Review of a minibinder against a Mesorhizobium CdiI immunity protein

The target was a CdiI immunity protein domain-containing protein from Mesorhizobium, and the sequence used may represent a single domain of it.

Target sequence: MSNRPDNQRRMDAVKRLVMLENGSPSVFIERLSEFEWEYNGDPYVLSRSDVSNILIRYLDGKLRAEELEEWADAIELREDIRYEDESESWISDVIFTLASSALNGPITQDLVEGFLKSLDKGLN

Starting minibinder, 69 residues: QTYEERRERDEGKAEELQAQYRALVREIRASGENAAARKAEARRFYEERYEWYKIAIEYYETEERLAQQ

The two are predicted to dock like this:
Amino acid sequence: MSNRPDNQRRMDAVKRLVMLENGSPSVFIERLSEFEWEYNGDPYVLSRSDVSNILIRYLDGKLRAEELEEWADAIELREDIRYEDESESWISDVIFTLASSALNGPITQDLVEGFLKSLDKGLN
Amino acid sequence: QTYEERRERDEGKAEELQAQYRALVREIRASGENAAARKAEARRFYEERYEWYKIAIEYYETEERLAQQ
Repeated sequence: MSNRPDNQRRMDAVKRLVMLENGSPSVFIERLSEFEWEYNGDPYVLSRSDVSNILIRYLDGKLRAEELEEWADAIELREDIRYEDESESWISDVIFTLASSALNGPITQDLVEGFLKSLDKGLN
Repeated sequence: QTYEERRERDEGKAEELQAQYRALVREIRASGENAAARKAEARRFYEERYEWYKIAIEYYETEERLAQQ
């Protein structure tokens, strides 16, 4: 059973995974493994900005395709992460597509540019 | 069946597997129940089967190419 200090530590670790600041996905995934799968606090709300920032870092050459896939796979279906309502469909499509290149095809610059273009069209 | 016909059939099967996995992931997310465990099992199941079709498709592509020589 988690207590409030463990919930805060867990949320901090979740935010670090989402932001990928100064580390690879595997580092942040390992830190998250110390927490029980069950979560009883308020989830982190993954925003379109959170996702688009990571996509832009890939296009800028600051993330490899493998890191982008690992990031998306770690996030998909986590009980402590929810997708923001306004962009849920777009976020879900991006995360699903990136999370398993074995099923969804290779991650490429064209794929990622397409996601960012579709977000712009959805915003009008 | 020709190699081209076999390839096209298996490409359709691979597409069906992707669609099934996508639908299951959506269901798991919507329910929330045991999501991590259900995702891991579903991913293992679909990735193994998708890999089988990928291998078959590549084999048929090779045979099609050789027949054109």

The site on the target was built mostly from helices and loops. It included the hydrophobic W37, L77, F96 and L103, the acidic D73, E76, E79 and D93, and small or polar residues such as S92, A99, S100, A102, N104 and G105.

All structures and binding outcomes here were computational predictions, not experimental measurements. Each design was made from the best one so far, the incumbent, and compared with it. Replacements always refer to binder residues. The first incumbent was the starting binder, which could not be placed reliably on the target.

Design 1. E8→A + N34→G + K39→I changed helix 1, the connecting loop and helix 2, respectively, at positions with no assignable contacts. The design scored below the starting binder. It also lacked a dependable placement, so contacts could not explain the decline.

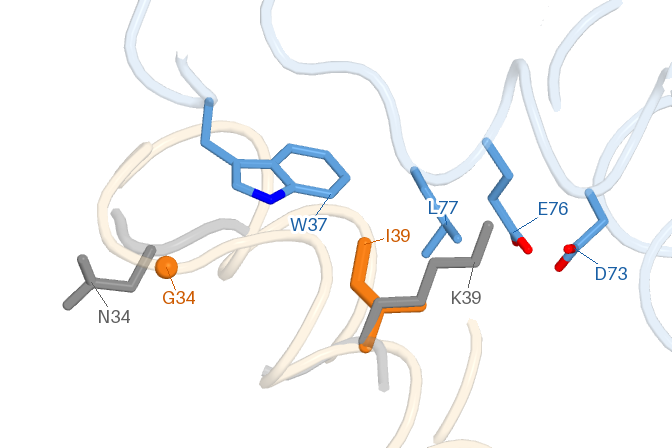
Binder replacements K39→I and N34→G near target W37, D73, E76 and L77, with old side chains in gray, new ones in orange and target residues in blue. Here and below, any dashes link polar atoms that lie close in one sampled model; the text goes by what most predictions agree on, which may be fewer bonds.

Design 2. D10→E + A36→E + K39→I lengthened an acidic side chain on helix 1, while helix 2 gained an acid and lost a lysine. The old residues had no known partners. This combination was predicted to bind worse, and its position on the target remained uncertain.

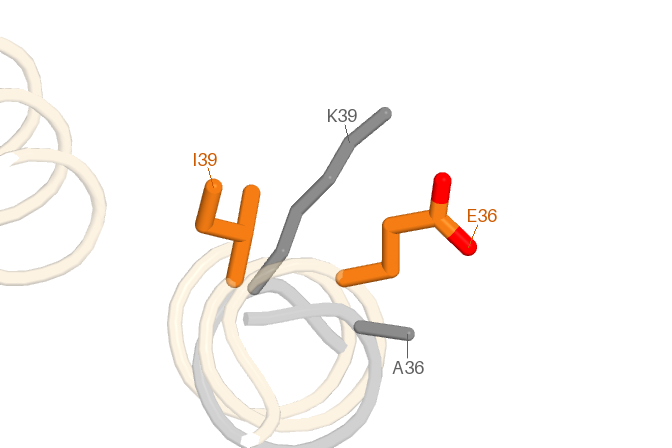
Binder replacements K39→I and A36→E, with the old binder superimposed on the new pose and no target residue near enough to draw.

Design 3. V25→K + I28→A + A35→H reduced the hydrophobic surface of helix 1 and put a histidine at the start of helix 2. What the old residues touched was again undefined. The modelled interaction got weaker, with no trustworthy complex to show why.

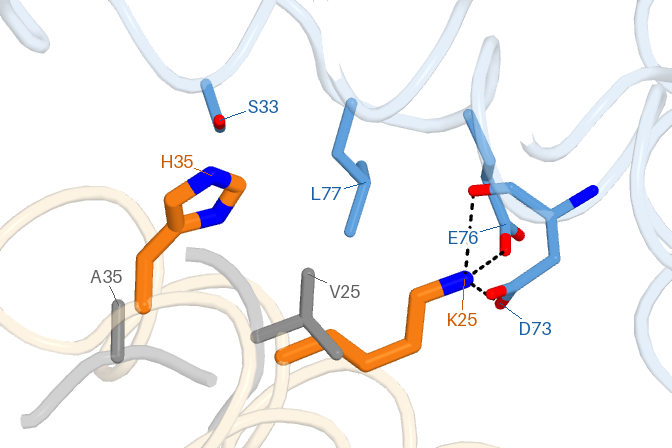
Binder replacements V25→K and A35→H near target S33, D73, E76 and L77, with the old binder overlaid on the new pose.

Design 4. R22→Q + Y46→F + E47→R removed a positive charge from helix 1, and on helix 2 removed a hydroxyl and reversed a charge. None of these positions had an established partner. The set was predicted to be damaging. No clear binding mode emerged, and the starting binder remained the incumbent.

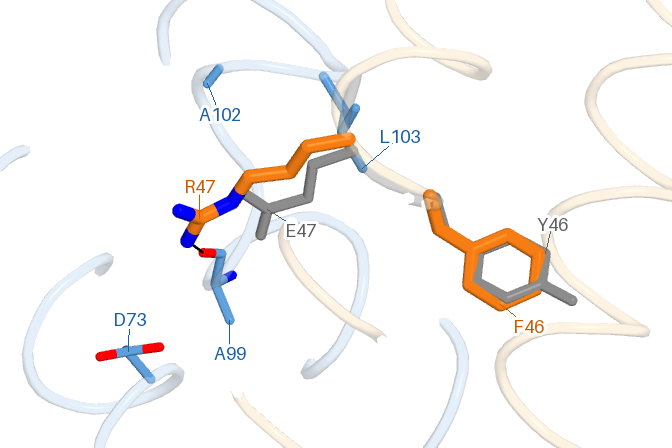
Binder replacements E47→R and Y46→F near target D73, A99, A102 and L103, with the old binder overlaid on the new pose.

Design 5. R43→K + Y50→A exchanged one basic residue for another and cut an aromatic side chain back to a methyl group, at helix 2 positions with no defined contacts. The design scored far above the starting binder and became the incumbent. It now had a well-defined placement. Binder K43 formed a salt bridge with target D73, hydrogen-bonded to the backbone of target A99 and lay against target S100, while binder A50 rested on target L103. Removing the tyrosine may have let the helix approach closely, and lysine may have fitted its polar surroundings better, but neither replacement was tested alone.

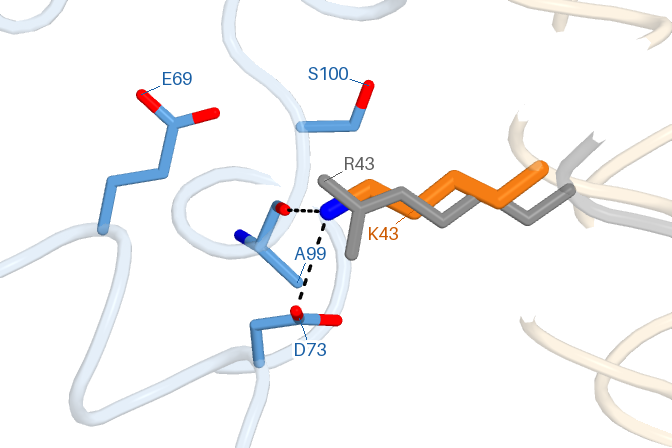
Binder replacement R43→K with target E69, D73, A99 and S100.

Design 6. Q18→M + R29→D altered helix 1, where binder Q18 had hydrogen-bonded to target N104 and binder R29 had leaned on target L77. The pair was predicted to diminish binding sharply, and the binder could no longer be placed with confidence. Methionine lacks glutamine's hydrogen-bonding amide, and aspartate is short and negative, a poor match for a leucine with acidic neighbours. Either change could have been responsible.

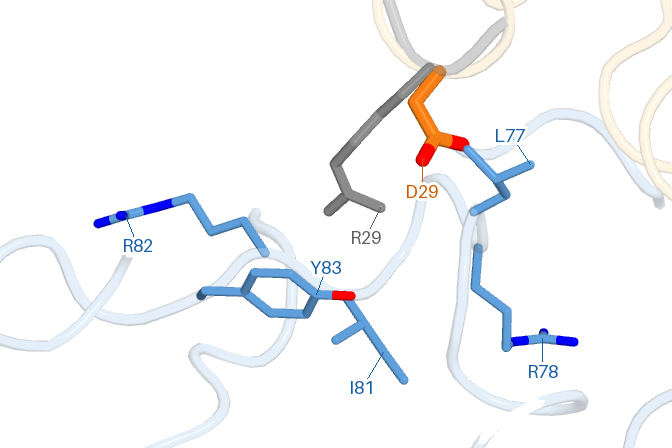
Binder replacement R29→D near target L77, R78, I81, R82 and Y83, with the variant superimposed on the earlier design's pose.

Design 7. In A14→V + V25→L + K54→Q, only binder V25 had held steady contacts, with target L77 and F96. The design was predicted to bind better, and all three replacements were carried forward. On helix 1, binder L25 kept those partners and reached target E76, while binder V14 grazed target L103. On helix 2, binder Q54 hydrogen-bonded to the backbone of that same leucine. Elsewhere, binder R22 gained hydrogen bonds to target S92, and target L103 gained binder Q18 as a neighbour while losing binder L17, Y46 and E47. Fuller packing and new hydrogen bonds plausibly seated the helices better, although the credit could not be divided.

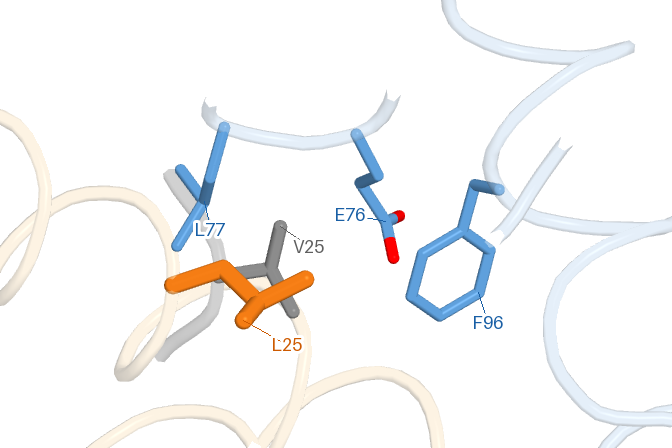
Binder replacement V25→L with target E76, L77 and F96.

Design 8. E11→Q + A35→I + E51→A removed two glutamates that had no lasting target contact and enlarged an alanine that had touched target W37. The replacements were predicted to be tolerated, scoring about level with the incumbent, and were not kept. Binder I35 spread across target W37, L77 and E79, binder A51 brushed target A102, and binder Q11 found no regular partner. The added contact either mattered little or was offset by the other changes.

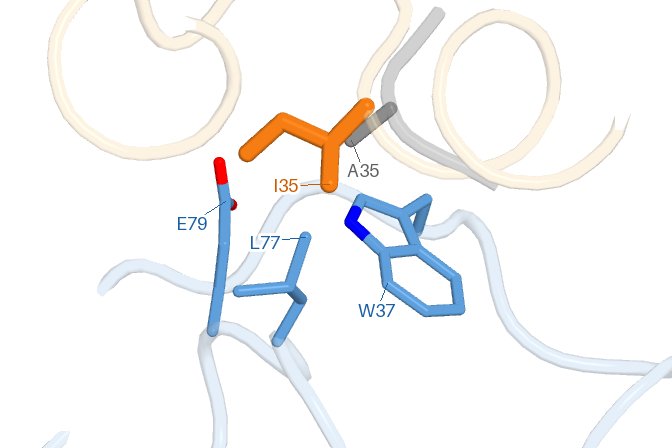
Binder replacement A35→I with target W37, L77 and E79.

Design 9. R22→I + A35→L + K39→V put branched hydrophobic residues at three interface positions. Binder R22 had hydrogen-bonded to target S92, paired with target D93 and lain against target F96, while binder A35 had touched target W37. Binder K39 had formed salt bridges with target D73 and E76, bonded to the D73 backbone and run alongside target L77. The modelled interaction got much weaker. Binder I22 and V39 kept only their nonpolar partners, and binder L35 merely skimmed target W37 and E79. Binder K43 picked up a salt bridge to target E76, but this apparently could not make up for the polar interactions lost.

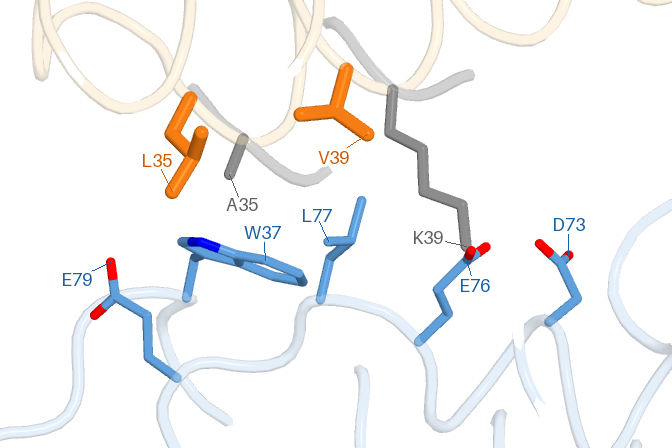
Binder replacements K39→V and A35→L with target W37, D73, E76, L77 and E79.

Design 10. A35→I + A36→K + W52→P lay entirely in helix 2. Both alanines had contacted target W37, whereas the tryptophan had no consistent partner. The combination was predicted to boost binding and became the incumbent. Binder I35 again covered target W37, L77 and E79, binder K36 stayed against target W37, and binder P52 made no steady contact. Since the same isoleucine contacts had brought no net gain in design 8, they could not simply be credited here. Extra positive charge may have suited the acidic site. Proline usually disturbs a helix, and the contacts did not reveal its role.

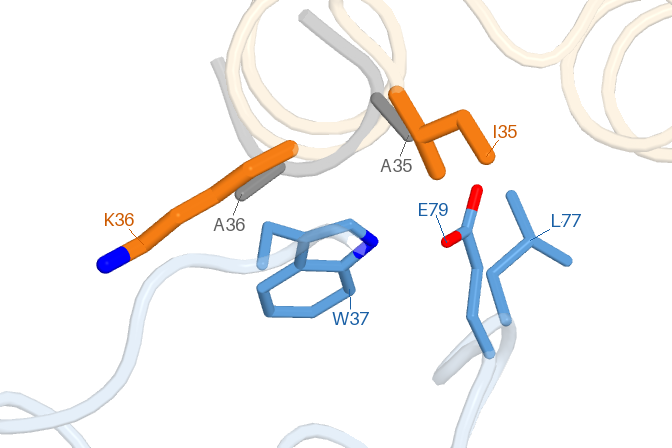
Binder replacements A35→I and A36→K with target W37, L77 and E79.

Design 11. R22→K + E47→I changed the arginine that engaged target S92, D93 and F96, along with a helix 2 glutamate that hydrogen-bonded to target S100 and touched target A102. The design scored below the incumbent. Binder K22 preserved the salt bridge and aromatic contact but not the bonds to target S92. Binder I47 met target A102 and L103 but gave up target S100. The lost hydrogen bonds to these serines were a likely cost, suggesting that arginine's branched head offered more than charge.

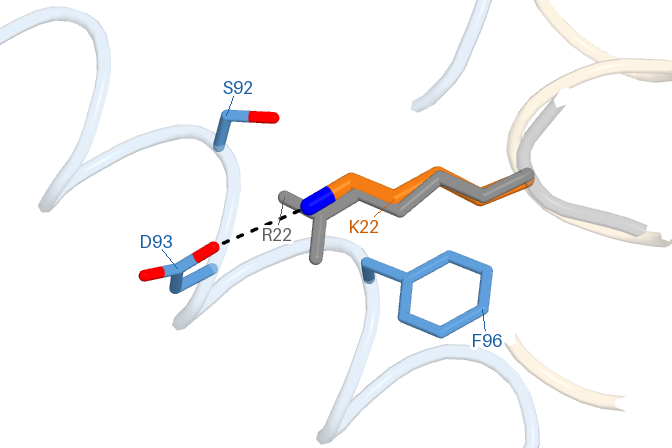
Binder replacement R22→K with target S92, D93 and F96.

Design 12. L25→R + I35→T + K39→H replaced the leucine lying on target L77 and F96, the isoleucine covering target W37, L77 and E79, and the lysine bridging target D73 and E76. Predicted binding was far worse. Binder R25 made its own salt bridge to target E76, but binder H39 only rested against target W37 and L77, and binder T35 scarcely reached target W37. Binder R22 also lost its polar links to target S92 and D93. Histidine, shorter and mostly uncharged, was probably a poor substitute for lysine, though it was one of several changes.

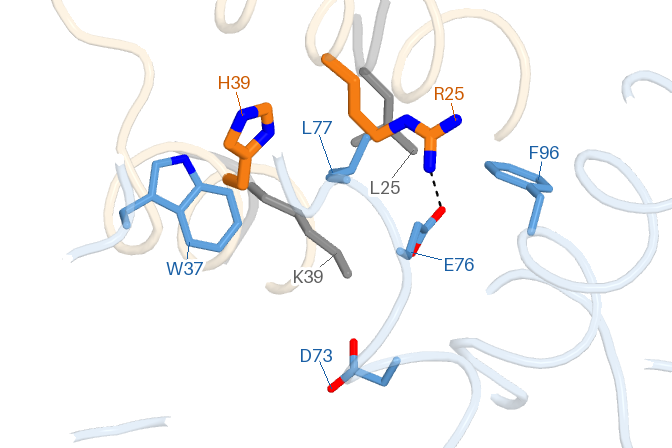
Binder replacements K39→H and L25→R with target W37, D73, E76, L77 and F96.

Design 13. K36→L + K39→V exchanged two helix 2 lysines, the first adjoining target W37 and the second paired with target D73 and E76. The pair was predicted to diminish binding. Binder L36 contacted target W37 and L77, while binder V39 retained only target L77, and binder R22 lost its hydrogen bonds to target S92. As in design 9, hydrophobic contact seemed unable to replace the salt bridges, although the decline was smaller here.

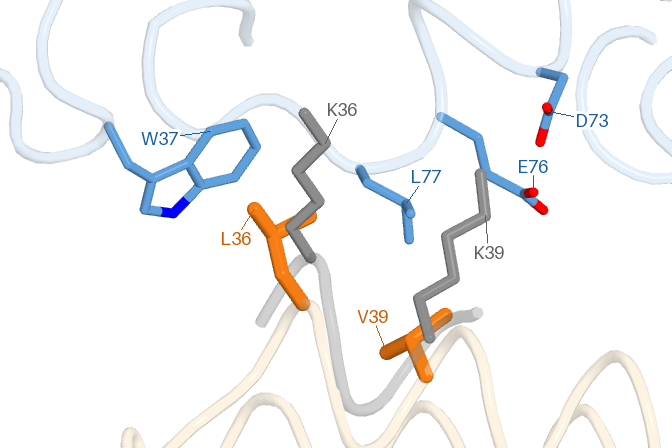
Binder replacements K39→V and K36→L with target W37, D73, E76 and L77.

Design 14. R22→E + K39→I + A50→Y altered the basic residues paired with target D93, D73 and E76, and restored tyrosine where alanine had sat against target L103. The design scored far below the incumbent and had no reliable placement. Charge repulsion, missing salt bridges and crowding were all plausible causes, but they could not be separated.

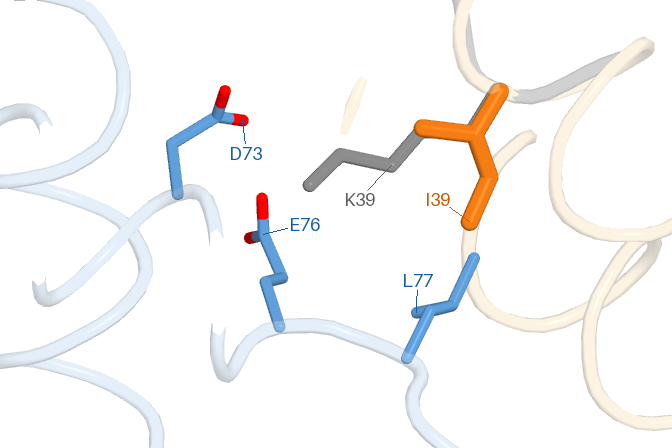
Binder replacement K39→I near target D73, E76 and L77, with the variant overlaid on the earlier design's pose.

Design 15. R22→E + Q54→N reversed the charge facing target S92 and D93, and shortened the glutamine that bonded to the backbone of target L103 and touched target G105. The modelled interaction got weaker. Binder E22 still lay on target F96 but brought a negative charge close to target D93, which was probably unfavorable. Binder N54 bonded to the backbone of target A102 instead. The complex stayed defined, suggesting that R22→E alone did not account for the larger loss in design 14.

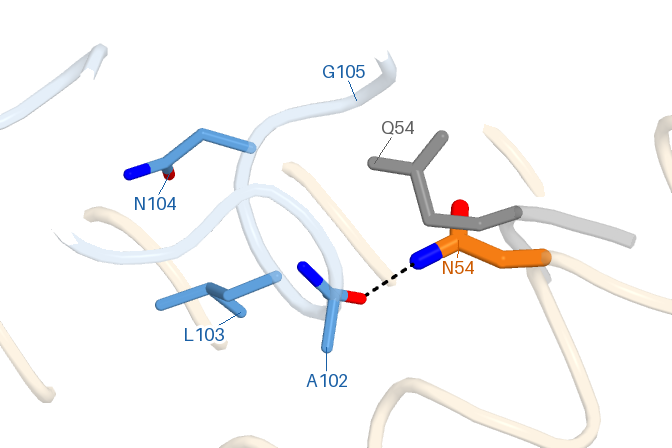
Binder replacement Q54→N with target A102, L103, N104 and G105.

Design 16. V14→A + K36→G + A50→F shrank a valine in slight contact with target L103, removed the side chain beside target W37, and enlarged the alanine resting on target L103. The set was predicted to be severely damaging. Binder A14 had no steady partner, and binder G36 hardly met target W37. Binder F50 contacted target A102 and L103, but binder Q54 lost both its hydrogen bond and its packing with that leucine. An aromatic ring at position 50 may have crowded this end of the interface, consistent with designs 5 and 14, and glycine may also have loosened helix 2.

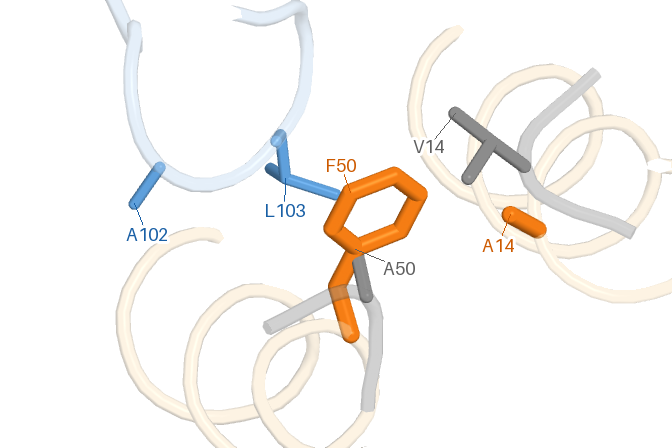
Binder replacements A50→F and V14→A with target A102 and L103.

Design 10 was the best overall, with a confidently modelled interface and far better predicted binding than the starting binder. It carried A14→V + V25→L + A35→I + A36→K + R43→K + Y50→A + W52→P + K54→Q.

Final sequence: QTYEERRERDEGKVEELQAQYRALLREIRASGENIKARKAEAKRFYEERAEPYQIAIEYYETEERLAQQ

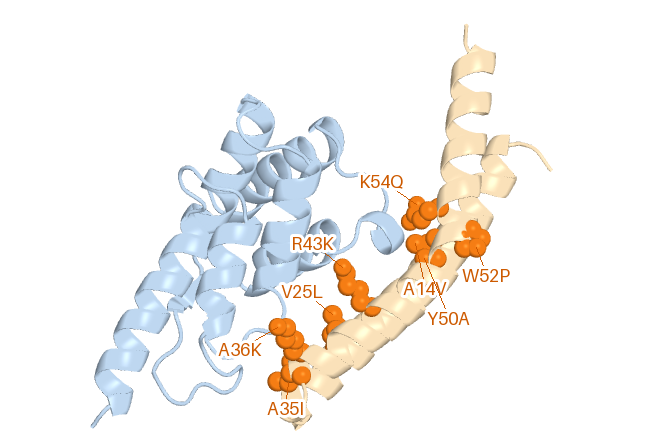
The whole final complex, with the target in pale blue, the binder in pale orange and side chains that differ from the start as orange spheres.

The predictions favored long, basic side chains facing the target's acids: binder K39 at target D73 and E76, binder K43 at target D73, and binder R22 at target D93 and the adjacent S92. Beside these, the preferred design covered the target's hydrophobic residues. Binder Y21 lay on target F96 and L103, binder L25, I28 and R29 gathered around target L77, and binder I35 and K36 met target W37. Near target L103, the predictions favored a small residue at binder position 50, surrounded by hydrogen-bonding side chains: binder Q18 to target N104, binder E47 to target S100, and binder Q54 to the backbone of target L103.

The predictions disfavored designs with an uncharged residue at binder position 39, a substitute for arginine at 22 or an aromatic ring at 50, and more generally those that traded polar interface contacts for hydrophobic ones. Because every design combined replacements, these preferences remain inferences, firmest at those three repeatedly varied positions.